Client: The target is the MPN domain of UPF0758 protein CV_3079 from Chromobacterium violaceum. Its site mixes greasy leucines with charged arginines on neighbouring helices, so how does a binder cover the former without leaving the latter buried and unpaired?

The target sequence is: ALSSPQQVRDYLRLSIGRREVETFVVIFLSAQNRLIEVEEVFKGTLTETRVYPREVLRRALRHNAAALIIAHNHPSGVSEPSSADRVLTDTLKRALELVDIRLLDHFVVTGGHAESFAERGWL

The starting minibinder, 69 residues long, is: QSAYEKLDLLIDQILKFISYGDNPEVFKEFLKKLEGELGLSDFDISTATYKTIKEIFKFMLKEIRKLLQ

Consultant: The starting design lays helices 1 and 3 across the site. Hydrophobic side chains meet target Leu57, Leu61 and Leu98, while binder Asp8 and Asp12 pair with target Arg58 and Arg54. All the structures and binding outcomes we discuss are computed, and none is measured.

Client: What happens with Y4D and I11V together, both in helix 1?

Consultant: This candidate is predicted to bind more tightly and becomes the running best. Binder Tyr4 rests against target Arg62, whereas Asp4 forms salt bridges with Arg58 and Arg62. Binder Val11 keeps isoleucine's contacts with target Arg54, Leu57 and Arg58 but gives up Leu61. Elsewhere, binder Leu7 gains target Arg58 and Arg62, binder Asp22 pairs with target Arg94, and binder Leu61 leaves target Val99. Better charge matching is a plausible cause, though neither edit can be credited separately.

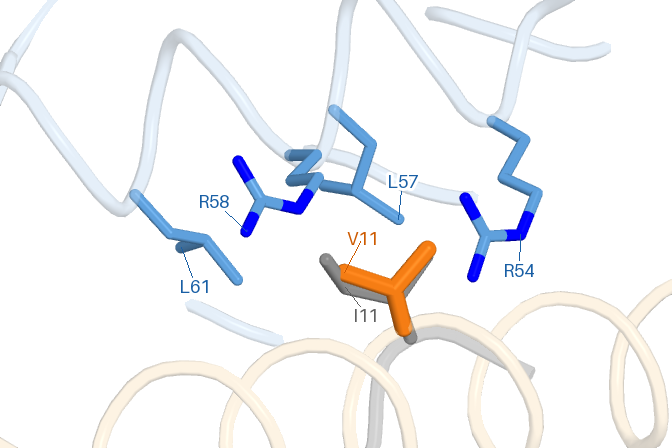
I11V beside target Arg54, Leu57, Arg58 and Leu61, with the old side chain gray, the new one orange and target residues blue. Only one of the repeated predictions is pictured each time, with dashes for its possible hydrogen bonds; the text follows the consensus of the predictions, so the two can differ.

Client: And I18V, further along that helix?

Consultant: Predicted affinity is about the same, so Ile18 stays. Valine retains the backbone hydrogen bond to target Arg94 and the packing against Arg94 and Ala95. Being a carbon shorter, it misses target Leu98, a contact that seems dispensable at this position.

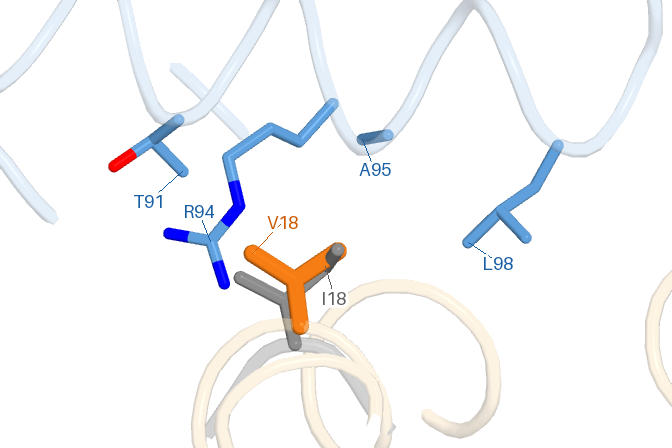
I18V with target Thr91, Arg94, Ala95 and Leu98.

Client: What about Y50F with L61I in helix 3?

Consultant: The pair is expected to reduce affinity and is dropped. Binder Tyr50 lies against target Leu98, while Phe50, lacking the hydroxyl, has no lasting target contact. Binder Ile61 keeps target Leu61 and adds Val99, but the bridge from binder Asp22 to target Arg94 disappears. The losses may outweigh the gain, though either edit could be responsible.

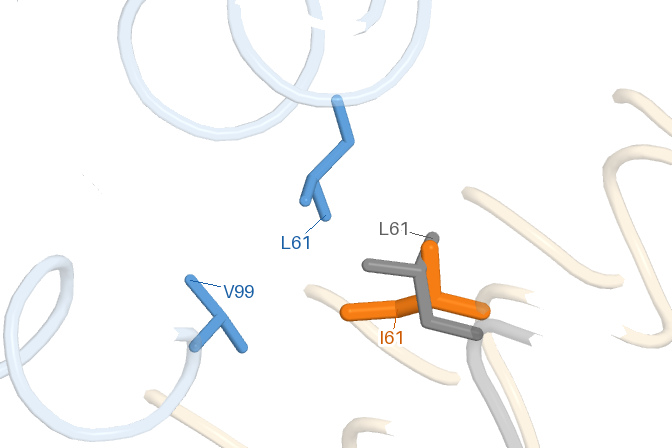
The binder's L61I edit with target Leu61 and Val99.

Client: How does F30Y in helix 2 fare?

Consultant: It is predicted to bind more tightly, so Tyr30 joins Asp4 and Val11 in the running best. Neither phenylalanine nor tyrosine here touches the target consistently, and the contacts do not explain the gain.

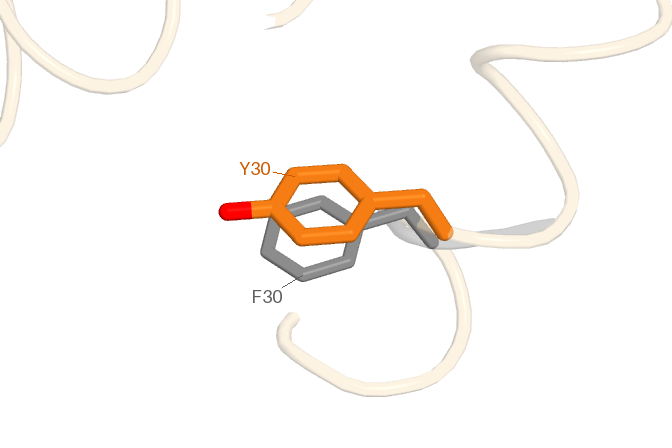
F30Y, with no target residue near enough to draw.

Client: What does F57S do in helix 3?

Consultant: This candidate is predicted to bind far more weakly, and Phe57 is retained. Its ring sits against target Leu98, whereas the small, polar serine only grazes Leu98 and Val99. Target Leu98 also trades its contact with binder Ile18 for one with Ile14. Removing the ring probably leaves a hydrophobic patch poorly covered.

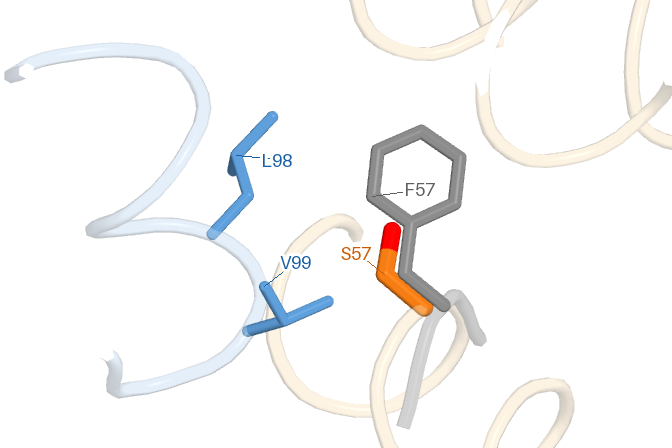
F57S with target Leu98 and Val99.

Client: Suppose I18V comes with the loop edit D22G?

Consultant: Expected affinity hardly moves, and neither edit is kept. Binder Val18 still meets target Arg94 and Ala95 but loses Leu98 and the backbone hydrogen bond to Arg94. Gly22 cannot form aspartate's salt bridge to that arginine, which suggests the bridge contributes little.

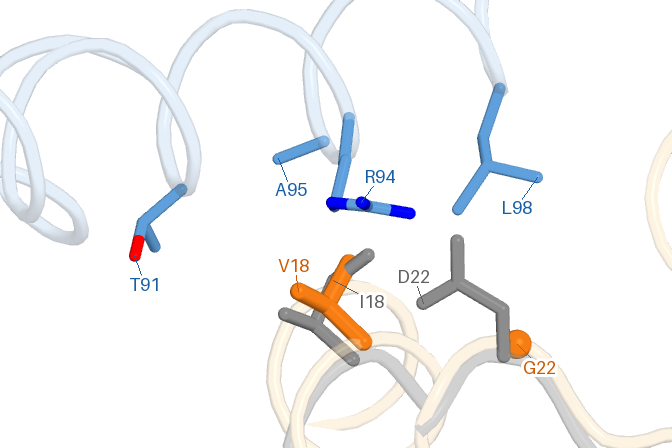
I18V and D22G with target Thr91, Arg94, Ala95 and Leu98.

Client: And V11A with L15I, in the middle of helix 1?

Consultant: Together they are expected to reduce affinity greatly, so the running best stands. Binder Ala11 reaches the same target residues as valine, Arg54, Leu57 and Arg58, with less bulk. Binder Ile15 keeps target Arg54 but exchanges Leu57 for Pro53. Among other shifts, binder Leu7 loses target Arg58 and binder Asp22 loses target Arg94. Thinner packing around target Leu57 is a reasonable inference, but the edits' shares are unknown.

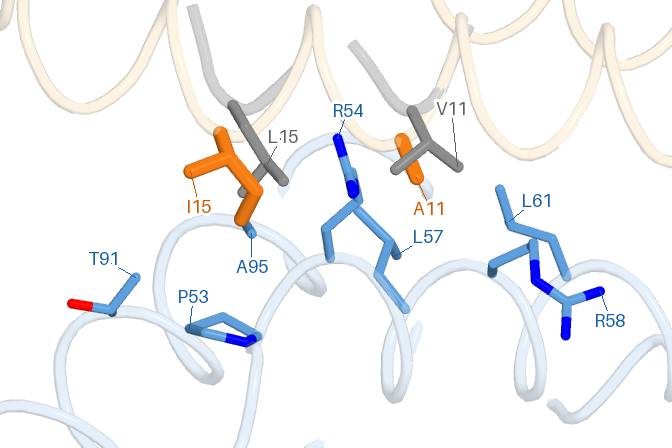
V11A and L15I amid target residues including Pro53, Arg54, Leu57 and Arg58.

Client: What comes of R65Q, near the end of helix 3?

Consultant: Predicted binding is essentially unchanged, and Arg65 remains. Glutamine preserves the hydrogen bond to the backbone of target Leu61 and still leans on Asn64, although the hydrogen bond to Asn64 goes. Neither that bond nor the positive charge appears essential.

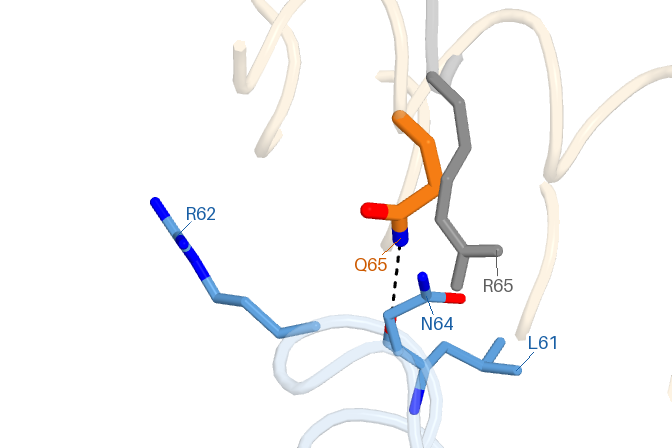
R65Q with target Leu61, Arg62 and Asn64.

Client: And K28A in helix 2?

Consultant: It leaves modelled affinity about level and is not adopted. Neither lysine nor alanine engages the target steadily here, which fits that outcome.

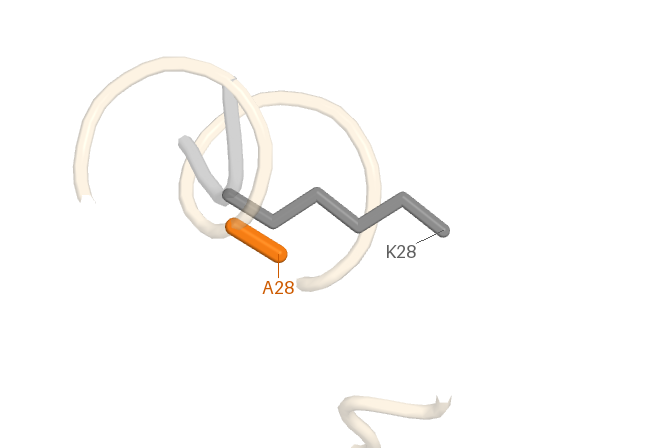
K28A, with no target residue within drawing range.

Client: How about F17Y in helix 1?

Consultant: That candidate is predicted to bind much more weakly, so Phe17 stays. Either ring contacts target Leu98, but with tyrosine, binder Tyr50 loses target Leu98 and binder Leu7 loses target Arg58. The added hydroxyl may be hard to accommodate in a snug, nonpolar spot, disturbing the packing around it.

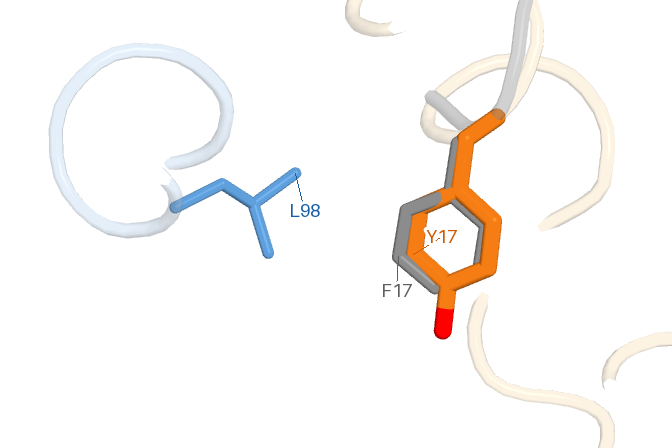
F17Y with target Leu98.

Client: What is the effect of V26A in helix 2?

Consultant: No real change in affinity is predicted, and the running best keeps Val26. This position has no persistent target contact before or after, so trimming it takes nothing directly from the interface.

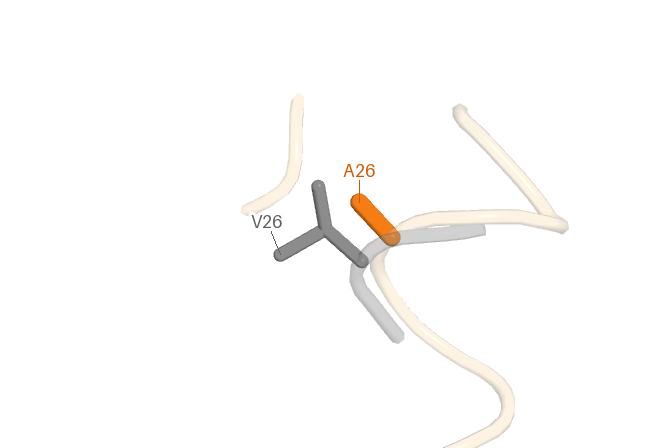
V26A, with no target residue close enough to appear.

Client: And K6L in helix 1, combined with D44A in a loop?

Consultant: The combination is expected to reduce affinity and is set aside. Neither position holds a target contact in either form, so the contacts offer no explanation, and the effect cannot be assigned to one edit.

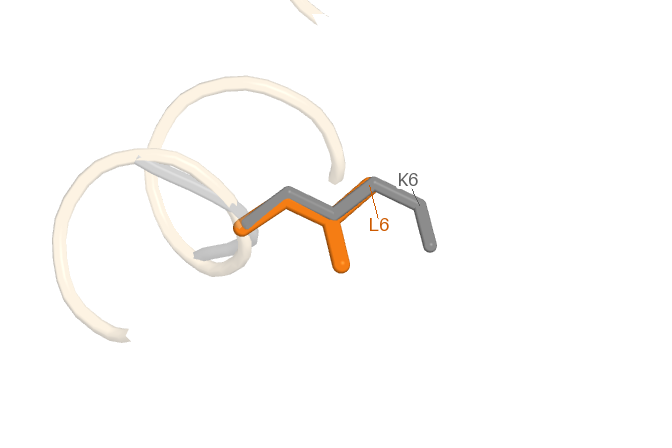
K6L, with no target residue near enough to show.

Client: What if I18V is paired with M60A in helix 3?

Consultant: This candidate is predicted to bind more weakly and is not carried forward. Binder Val18 loses target Leu98 and the backbone hydrogen bond to Arg94, while neither Met60 nor Ala60 makes steady contact. Binder Ile14 gains target Leu98, binder Leu68 gains target Arg62, and binder Leu7 loses target Arg58. Since I18V is tolerated in the earlier candidates, suspicion falls on M60A or the combination. Methionine may support the binder's own fold.

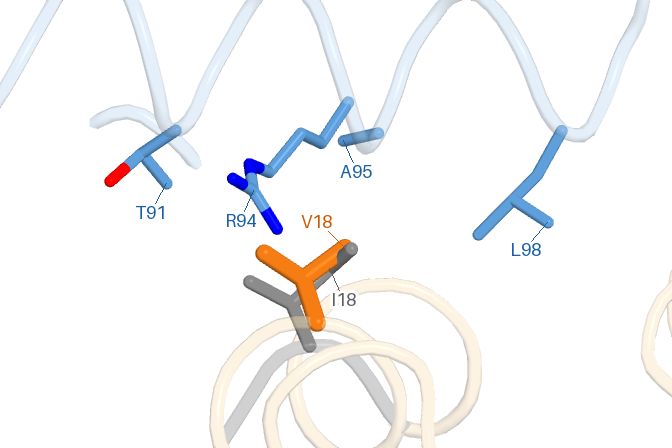
I18V beside target Thr91, Arg94, Ala95 and Leu98.

Client: How does D12E in helix 1 turn out?

Consultant: Affinity is expected to stay much the same, and Asp12 is kept. The longer glutamate loses aspartate's salt bridge to target Arg54, and binder Asp8 loses its bridge to that arginine too. These pairs seem to add little, perhaps because water competes well for exposed charges.

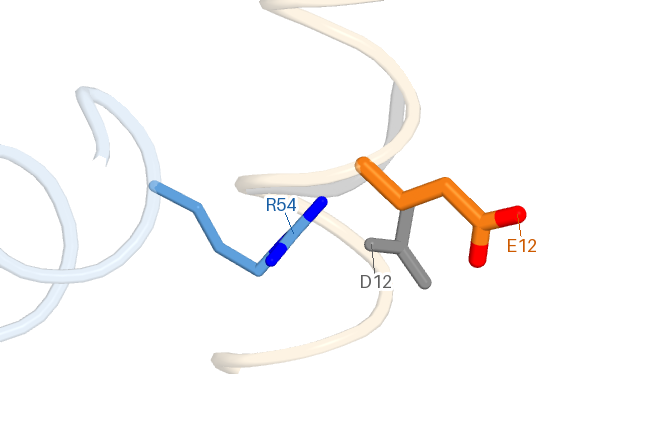
D12E with target Arg54.

Client: And L61N in the binder's helix 3?

Consultant: It is predicted to bind about as tightly as the running best, which stays in place. Binder Leu61 nestles against target Leu61, whereas asparagine only brushes it, and binder Arg65 loses its hydrogen bond to target Asn64. This hydrophobic contact appears to matter little.

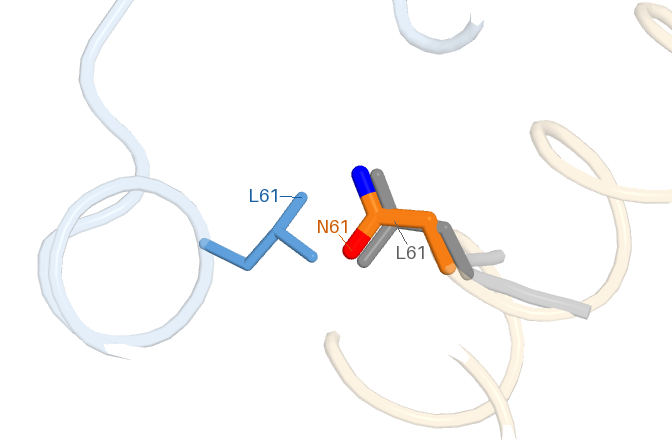
The binder's L61N edit with target Leu61.

Client: What about D4E in helix 1?

Consultant: Computed affinity is similar, so Asp4 remains. Glutamate keeps the salt bridges to target Arg58 and Arg62, adding a backbone hydrogen bond to Arg58 and packing against Arg62. The extra contacts bring no evident benefit, suggesting that either acid serves.

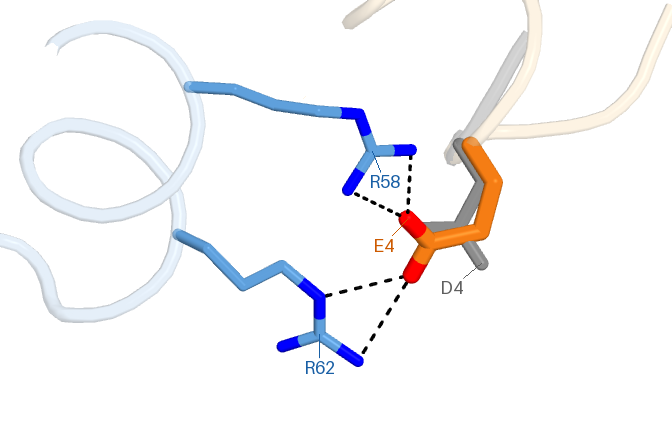
D4E with target Arg58 and Arg62.

Client: Which design is best overall?

Consultant: The one carrying Y4D, I11V and F30Y. It is predicted to bind far more tightly than the start, and its interface is modelled with confidence.

Its sequence is: QSADEKLDLLVDQILKFISYGDNPEVFKEYLKKLEGELGLSDFDISTATYKTIKEIFKFMLKEIRKLLQ

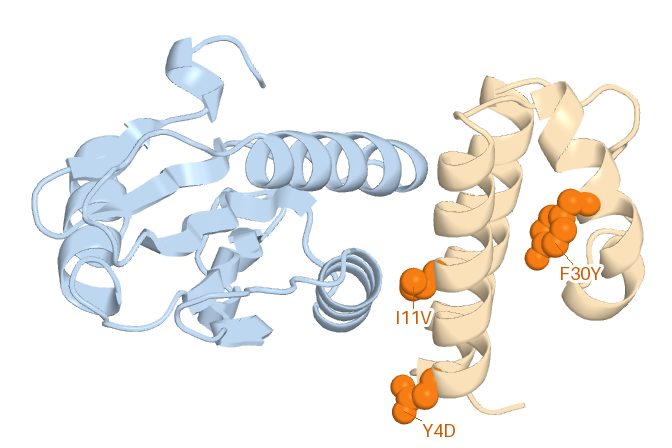
The final complex, with the target pale blue, the binder pale orange and the side chains from Y4D, I11V and F30Y as orange spheres.

Client: So what does this target want from a binder?

Consultant: The predictions favor a well-filled hydrophobic centre. Around target Leu98, that means phenylalanine at binder positions 17 and 57, with Tyr50 alongside. Around target Leu57, they favor binder Val11 and Leu15, although the evidence there comes from paired edits. Aspartate or glutamate at binder position 4 suits target Arg58 and Arg62, with the caveat that the gain from Y4D is seen only together with I11V.

The edges look more forgiving. Losing salt bridges to target Arg54 or Arg94 can leave predicted affinity level, as can valine at binder position 18, asparagine at 61 or glutamine at 65.

The predictions argue most strongly against a hydroxyl on binder Phe17, serine in place of Phe57, and V11A with L15I, and they also disfavor Y50F with L61I. Positions away from the interface deserve care too: the predictions favor binder Tyr30, and disfavor K6L with D44A and M60A with I18V.